The surface this binder covered is a largely hydrophobic, helical face of primosomal protein N from Bacteroidota, bordered by loops and charged side chains. The target sequence shown may be a single domain of that protein. Nothing here was measured: the structures and the binding outcomes are all predictions.

Our target: MKKFVDVIVPLPIANQYTYSLPQEMEEMVQIGCRVVVPFGKKKFYTAIVTNVHYAAPEGYETKDIAEVLDSSPVLLPKQYEFWQWLAEYYLCTLGDVYKAAIPSGMKLESETLVV

The starting minibinder, of 71 residues: GFFDISYEEAEEVVESLDENERIQFIMWYSLVKHLFSKGKNDEELFEKAKEYSSELPEKFGPAALLFALNN

In silico complex, binder last:
């Protein structure tokens, strides 16, 4: 049974995106962990996992996550609850909130897979 | 005081964080600091941030809030 993850990407486009979870990474991934995901043709982003499930998105094939960066969660459930409240409060996306939570010197985007 | 933590206690909390906890703290601190620079007169925002800060483990939530208001 194929697993999927929903992630927050640090972009102001959508609240969450769905990716395939490779079988070799299934034991490593937890909600709140950072993962590297492909986005578009040449870009990679550091995203945060918000859900793990088995519901394939209708109408398109998902790309695999590229890498798991954390062995334990770095976004705690209460932090995520606040992010959700905040997105509603300011009428913005979770990607906007995530981007605001990142120090200005931290890089979340790459044209190559770099860890 | 207002935050149930002194500045010295907040510094000790931050210094004791492991790598994972440091990332948790940085994301919380950076967000709260950003929000207070944008909405410093928004009482609802402040009370909500305080509520969630008190529910985070190891007092780093309150420490981040204290630092955000003083920096």
């Amino acid at each position: 049974m194929k697993k999927f993850v929903d992630v927050i990407v640090p972009l102001p486009i959508a609240n969450q995106y769905t990716y395939s979870l490779p079988q070799e990474m299934e034991e490593m991934v937890q909600i709140g962990c950072r993962v590297v995901v492909p986005f578009g043709k040449k870009k990679f982003y550091t995203a945060i996992v918000t859900n793990v499930h088995y519901a394939a998105p209708e109408g398109y094939e998902t790309k695999d996550i590229a890498e798991v960066l954390d062995s334990s969660p770095v976004l705690l459930p209460k932090q995520y609850e606040f992010w959700q409240w905040l997105a509603e409060y300011y009428l913005c996306t979770l990607g906007d909130v995530y981007k605001a939570a990142i120090p200005s010197g931290m890089k979340l985007e790459s044209e190559t897979l770099v860890v | 005081g207002f935050f149930d933590i002194s500045y010295e206690e907040a510094e000790e909390v931050v210094e004791s964080l492991d790598e994972n906890e440091r990332i948790q703290f940085i994301m919380w601190y950076s967000l709260v600091k950003h929000l207070f620079s944008k909405g410093k007169n928004d009482e609802e925002l402040f009370e909500k941030a305080k509520e969630y800060s008190s529910e985070l483990p190891e007092k780093f939530g309150p420490a981040a809030l204290l630092f955000a208001l003083n920096n």

Its second helix lay across target Val74, Phe82 and Ala101, and its third ran along Lys78, Trp85 and Tyr89. Each step was compared with the best design so far, the template. Replaced residues are always the binder's, and the partners they touch are the target's.

We begin with p.Asn20Asp/p.Leu45Met/p.Glu55Pro. Asn20 hydrogen-bonded to Ser72 and Pro73, Leu45 touched Trp85, and Glu55 paired with Lys78. The predicted effect on binding was detrimental. Met45 shifted to Tyr90, Asp20 sat near the like-charged Asp70, and Pro55 gave up the salt bridge, so poorer electrostatics may have contributed.

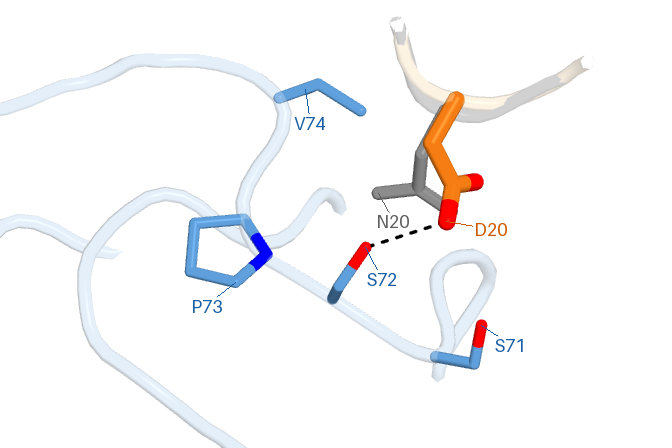
Here is p.Asn20Asp beside Ser72 and Pro73, with the old side chain gray, the new one orange and target residues blue. Each close-up shows one of several predicted models, with close polar atoms joined by dashes; a bond that most other predictions lack is treated as absent in the text.

Next came p.Met27Lys/p.Ser30Leu/p.Leu45Phe. Met27 nestled among Ile48, Val74, Leu75 and Trp83, Ser30 met Ala101, and Leu45 met Trp85. For this binder, the set greatly hindered predicted binding. No reliable pose emerged; burying lysine's charge in a greasy patch is one plausible cause.

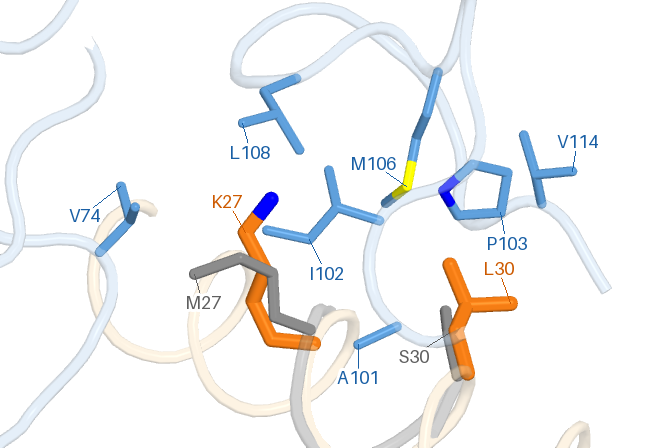
We see p.Met27Lys/p.Ser30Leu with target Val74, Ala101 and Pro103.

In p.Asp42Ala/p.Lys48Gln/p.Leu56Pro, Asp42 had hydrogen-bonded to Tyr89, Lys48 had lain against Phe82 and Trp85, and Leu56 against Lys78 and Gln79. Modelled binding afterwards was sharply reduced. Gln48 kept both partners, but Ala42 lost hold and Pro56 only grazed Leu76, perhaps loosening both ends of the third helix.

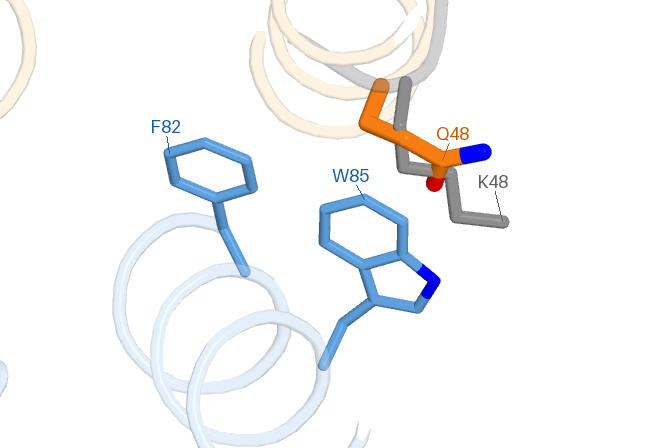
This shows p.Lys48Gln with target Phe82 and Trp85.

With p.Gln24Phe/p.Met27Val/p.Ser30Trp, we return to the second helix. Gln24 hydrogen-bonded to Pro73 and Gln79, Met27 occupied its hydrophobic patch, and Ser30 touched Ala101. Once these were introduced, the computed verdict was severe impairment. The complex could not be placed with confidence, possibly because two bulky rings crowded the helix off the surface.

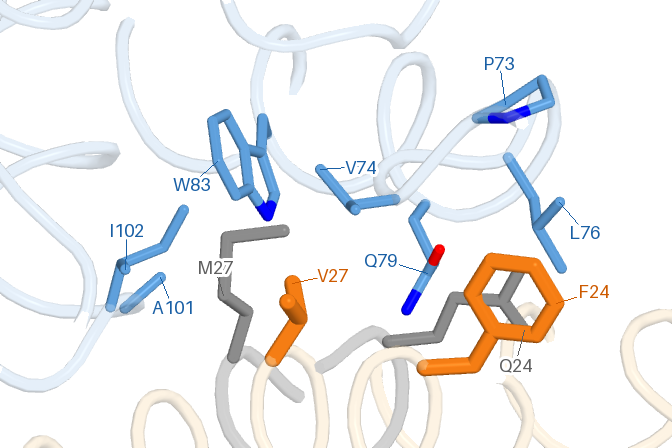
Here p.Gln24Phe/p.Met27Val appears near target Pro73, Val74 and Trp83.

Then came p.Asn20Arg/p.Ser30Arg/p.Tyr52Phe, replacing the partners of Ser72 and Pro73, of Ala101, and of Lys78, Glu81 and Phe82, respectively. In this variant, the predicted hold on the target was weaker. Arg20 gained a salt bridge to Asp70, Arg30 reached Ile102 and Pro103, and Phe52 kept its neighbours. Yet position 20's backbone bonds and some packing elsewhere vanished, which may have outweighed those gains.

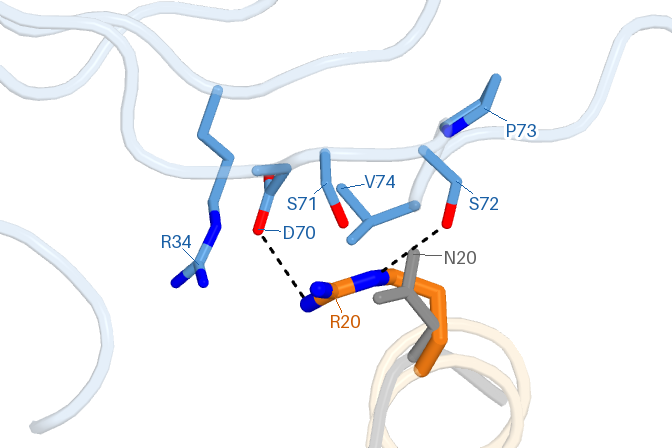
This is p.Asn20Arg among target Asp70, Ser72 and Pro73.

Consider p.Met27Thr/p.Glu55Asp/p.Phe60Pro, where Met27 had lain on Val74 and its neighbours, Glu55 on Lys78, and Phe60 on Leu76. The effect on modelled binding was strongly detrimental. Asp55 found hydrogen bonds to Lys78 and Gln79, but Pro60 had no lasting contact and Thr27 merely brushed Ala101 and Ile102. Threonine was probably too short and polar there.

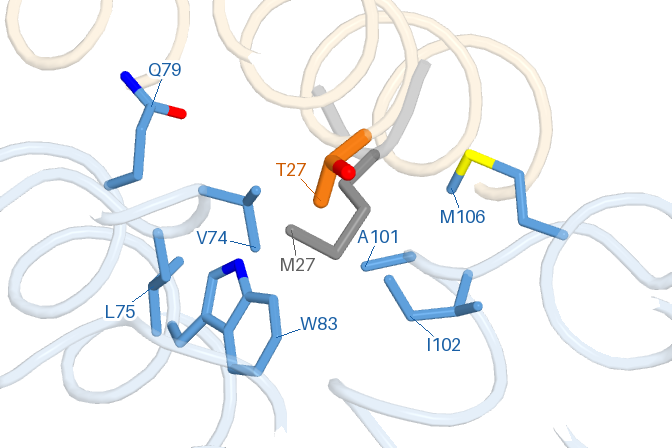
We see p.Met27Thr with target Val74, Trp83 and Ala101.

In p.Gln24Ile/p.Leu45Trp/p.Tyr52Asp, Gln24 had bonded to Pro73 and Gln79, Leu45 had touched Trp85, and Tyr52 had spanned Lys78, Glu81 and Phe82. Together these hindered predicted binding. Trp45 still met Trp85, but Ile24 packed without hydrogen bonding, and Asp52 brought negative charge close to Glu81. Either could have been costly.

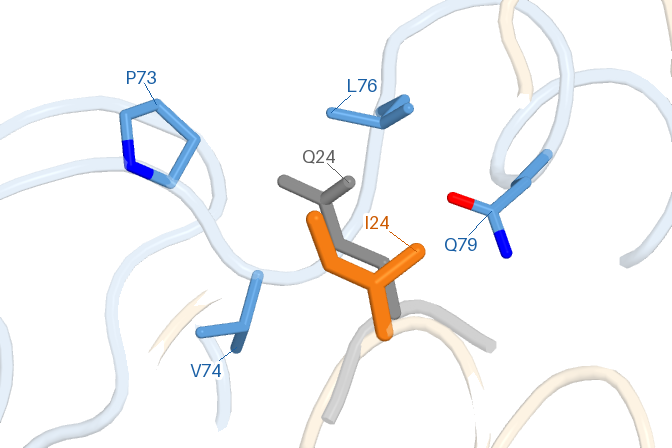
Here is p.Gln24Ile beside target Pro73, Val74 and Leu76.

The step p.Tyr52Ser/p.Glu55Gln/p.Leu56Val changed three residues that all touched Lys78. Computed binding was reduced. Ser52 retained only Phe82, Val56 only Gln79, and Gln55 traded the salt bridge for a backbone hydrogen bond. The smaller side chains likely covered this edge less well.

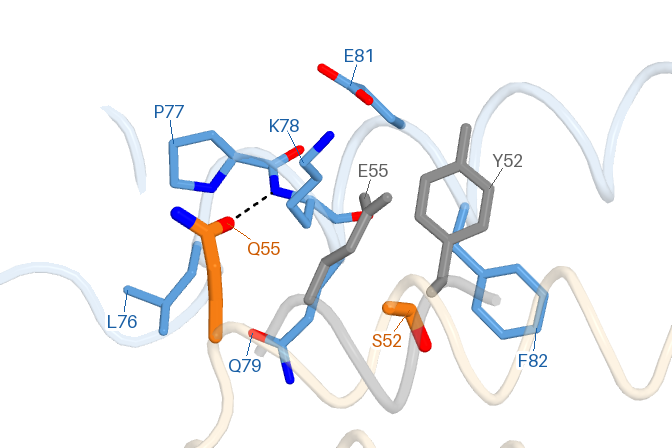
This shows p.Tyr52Ser/p.Glu55Gln around target Lys78, Glu81 and Phe82.

Now take p.Asn20Leu/p.Trp28Leu/p.Lys48Val. Asn20 bonded to the Ser72 loop, while Trp28 and Lys48 both leaned on Phe82. The predicted verdict was major impairment. Val48 kept its partners, but Leu20 could not supply the hydrogen bonds and Leu28 scarcely reached Phe82, suggesting a need for a polar group at one site and a ring at the other.

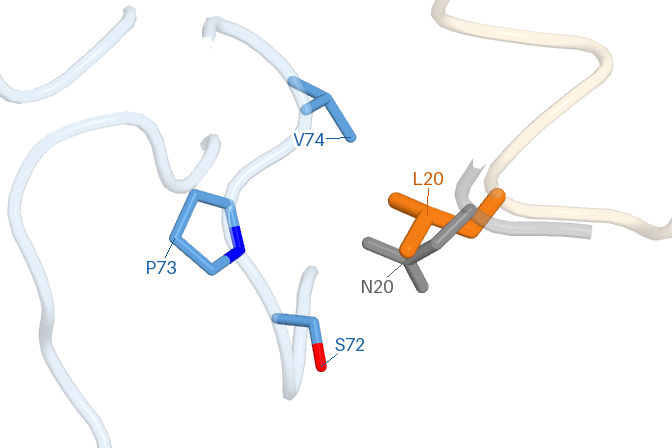
We see p.Asn20Leu against target Ser72, Pro73 and Val74.

In p.Ile23Thr/p.Met27Leu/p.Trp28Phe, Ile23 had touched Val74, Met27 the patch around it, and Trp28 the ring of Phe82. This variant's modelled hold was stronger, and it became the template. Thr23 and Leu27 both rested on Val74, while Phe28 stayed on Phe82, joined by binder Val32. Several other contacts disappeared, so the contacts alone do not explain the gain; compact side chains may have seated the helix better.

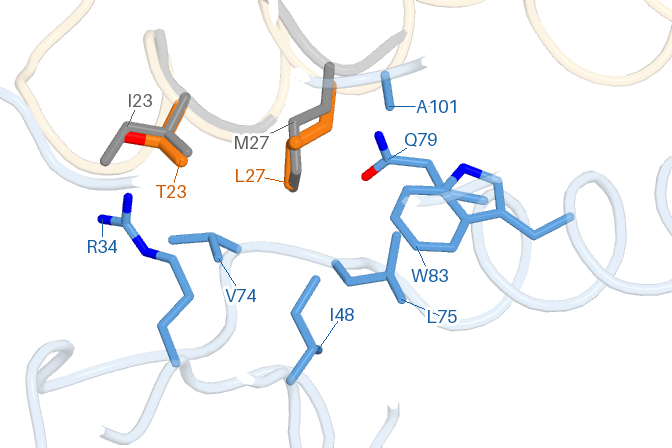
Here p.Ile23Thr/p.Met27Leu appears with target Ile48, Val74 and Trp83.

On that template came p.Gln24Arg/p.Glu44Phe/p.Ala49Tyr. Gln24 bonded to Pro73, Glu44 lay on Trp85 and Tyr89, and Ala49 grazed Phe82. The effect on predicted binding was heavily detrimental. Arg24 and Phe44 kept those contacts, but Tyr49 now pressed on Phe82 while binder Phe28 and Leu31 lost it. The tyrosine may have displaced them.

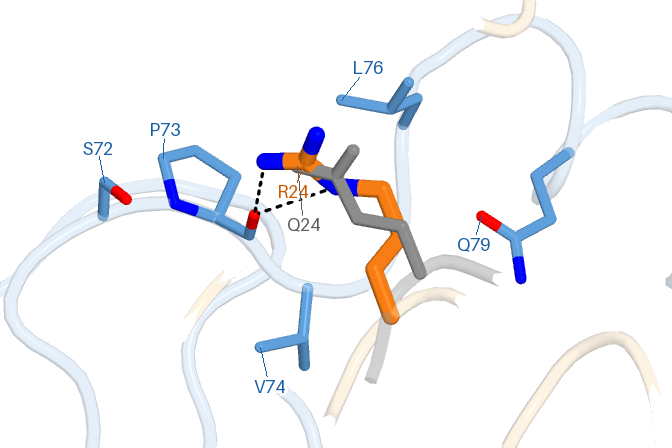
This is p.Gln24Arg near target Pro73, Val74 and Leu76.

Next, p.Phe28Lys/p.Glu44Met/p.Ala49Ser altered two neighbours of Phe82 and, at position 44, a partner of Trp85 and Tyr89. For this binder, the combination badly hindered computed binding. No dependable arrangement was found. Exchanging the ring beside Phe82 for a charge is a reasonable suspect.

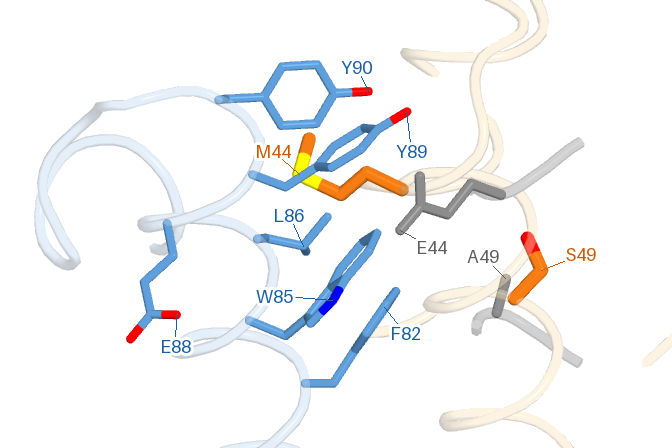
Laid onto the earlier design's pose, p.Glu44Met/p.Ala49Ser appears with target Phe82, Trp85 and Tyr89.

In p.Ile26Val/p.Leu31Tyr/p.Leu45Phe, Ile26 had touched Pro103, and Leu45 had skimmed Trp85 and nearby residues. Leu31 had sat among Phe82, Trp83, Leu86, Val97, Ala100 and Ala101. Predicted binding fell steeply, leaving no convincing pose. That enclosed pocket probably could not accommodate tyrosine's bulk and hydroxyl.

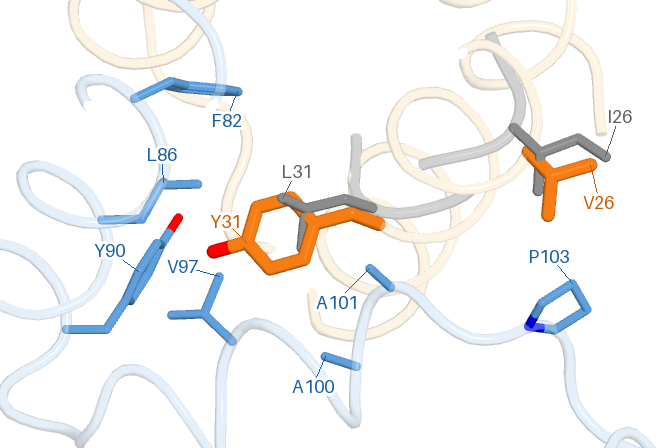
We see p.Ile26Val/p.Leu31Tyr with target Phe82, Leu86, Val97 and Pro103.

Then came p.Glu44Lys/p.Phe60Met/p.Leu69Lys. Glu44 lay on Trp85 and Tyr89, while Phe60 and Leu69 had no persistent target contact in this template. The modelled verdict was improvement, and the variant became the template. Lys44 kept Trp85, the other two stayed clear, and binder Tyr52 gained a backbone hydrogen bond with Gln79. Lysine can sit favorably against an aromatic ring, though indirect effects of the other replacements could equally be responsible.

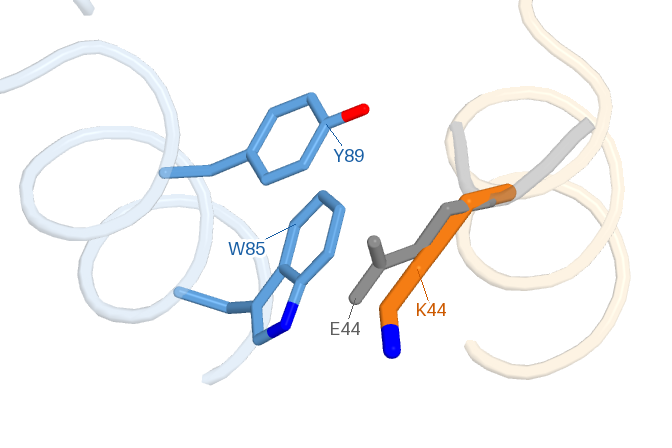
This shows p.Glu44Lys beside target Trp85 and Tyr89.

With p.Asn20Phe/p.Leu31Tyr/p.Glu55Lys, Asn20 had bonded to the Ser72 loop, Leu31 had filled its pocket, and Glu55 now bonded to the backbone of Lys78 and Gln79. The variant's predicted hold was far weaker. Once more, a design carrying Tyr31 had no trustworthy pose, although lost hydrogen bonds or repulsion from target Lys78 might also have mattered.

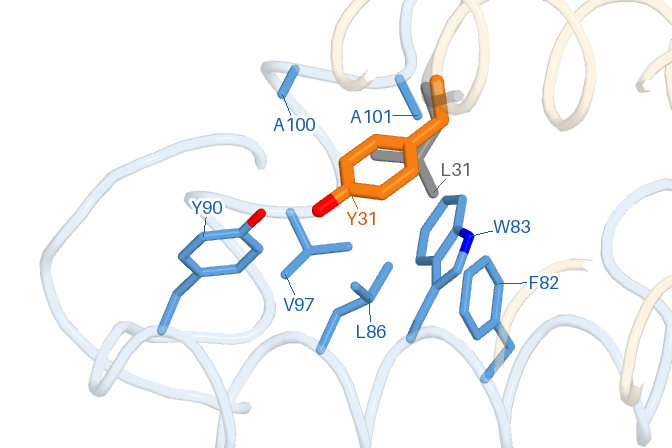
Here is p.Leu31Tyr among target Phe82, Trp83, Leu86 and Val97.

The step p.Thr23Ile/p.Leu27Met/p.Phe28Trp restored three starting residues, where Thr23 and Leu27 had touched Val74, and Phe28 had touched Phe82. The computed effect on binding was detrimental. Ile23 added Arg34, Met27 moved to Trp83, and Trp28 added Gln79, but binder Val32 lost Phe82. This supported the more compact trio as a group, without singling out any member.

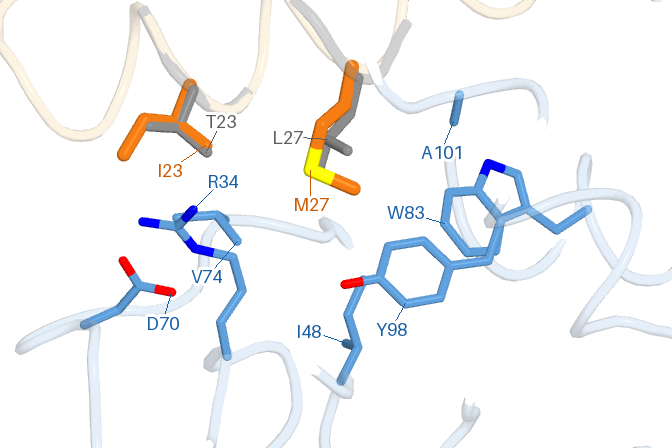
We see p.Thr23Ile/p.Leu27Met with target Arg34, Val74 and Trp83.

The best design therefore carried p.Ile23Thr/p.Met27Leu/p.Trp28Phe and p.Glu44Lys/p.Phe60Met/p.Leu69Lys. It was predicted to bind far better than the start, with a confidently modelled interface.

Its sequence: GFFDISYEEAEEVVESLDENERTQFILFYSLVKHLFSKGKNDEKLFEKAKEYSSELPEKMGPAALLFAKNN

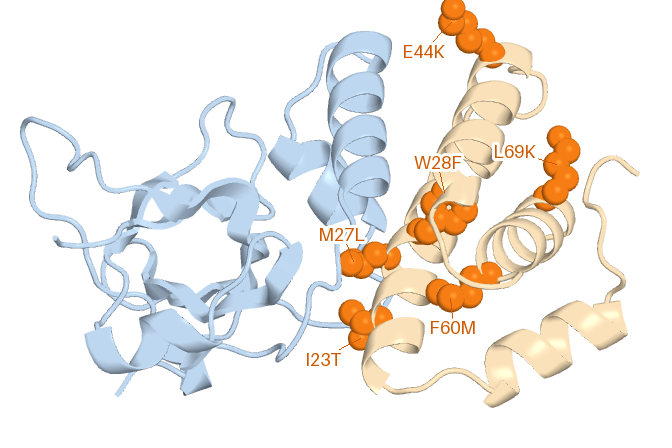
This is the whole final complex, target pale blue and binder pale orange, with side chains that differ from the start as orange spheres.

So what did this target want? Since replacements always came in groups, the lessons for single positions are inferences. The predictions favored a snug hydrophobic centre on the binder: leucine at 31 in the pocket beside target Phe82, leucine at 27 and a small threonine at 23 on Val74, and phenylalanine at 28 with a small alanine at 49 around Phe82. At the rim, they favored the binder's Asn20 and Gln24 bonding to the Ser72–Pro73 loop, Asp42 to Tyr89, and Lys44 lying on Trp85, with Tyr52, Glu55 and Leu56 covering the edge around Lys78 and Gln79.

They disfavored tyrosine at 31, short or charged side chains at 27, loss of the ring at 28, bulk at 30 or 49, and acids beside target Asp70 or Glu81. Above all, they favored side chains that fit over side chains that simply touched more.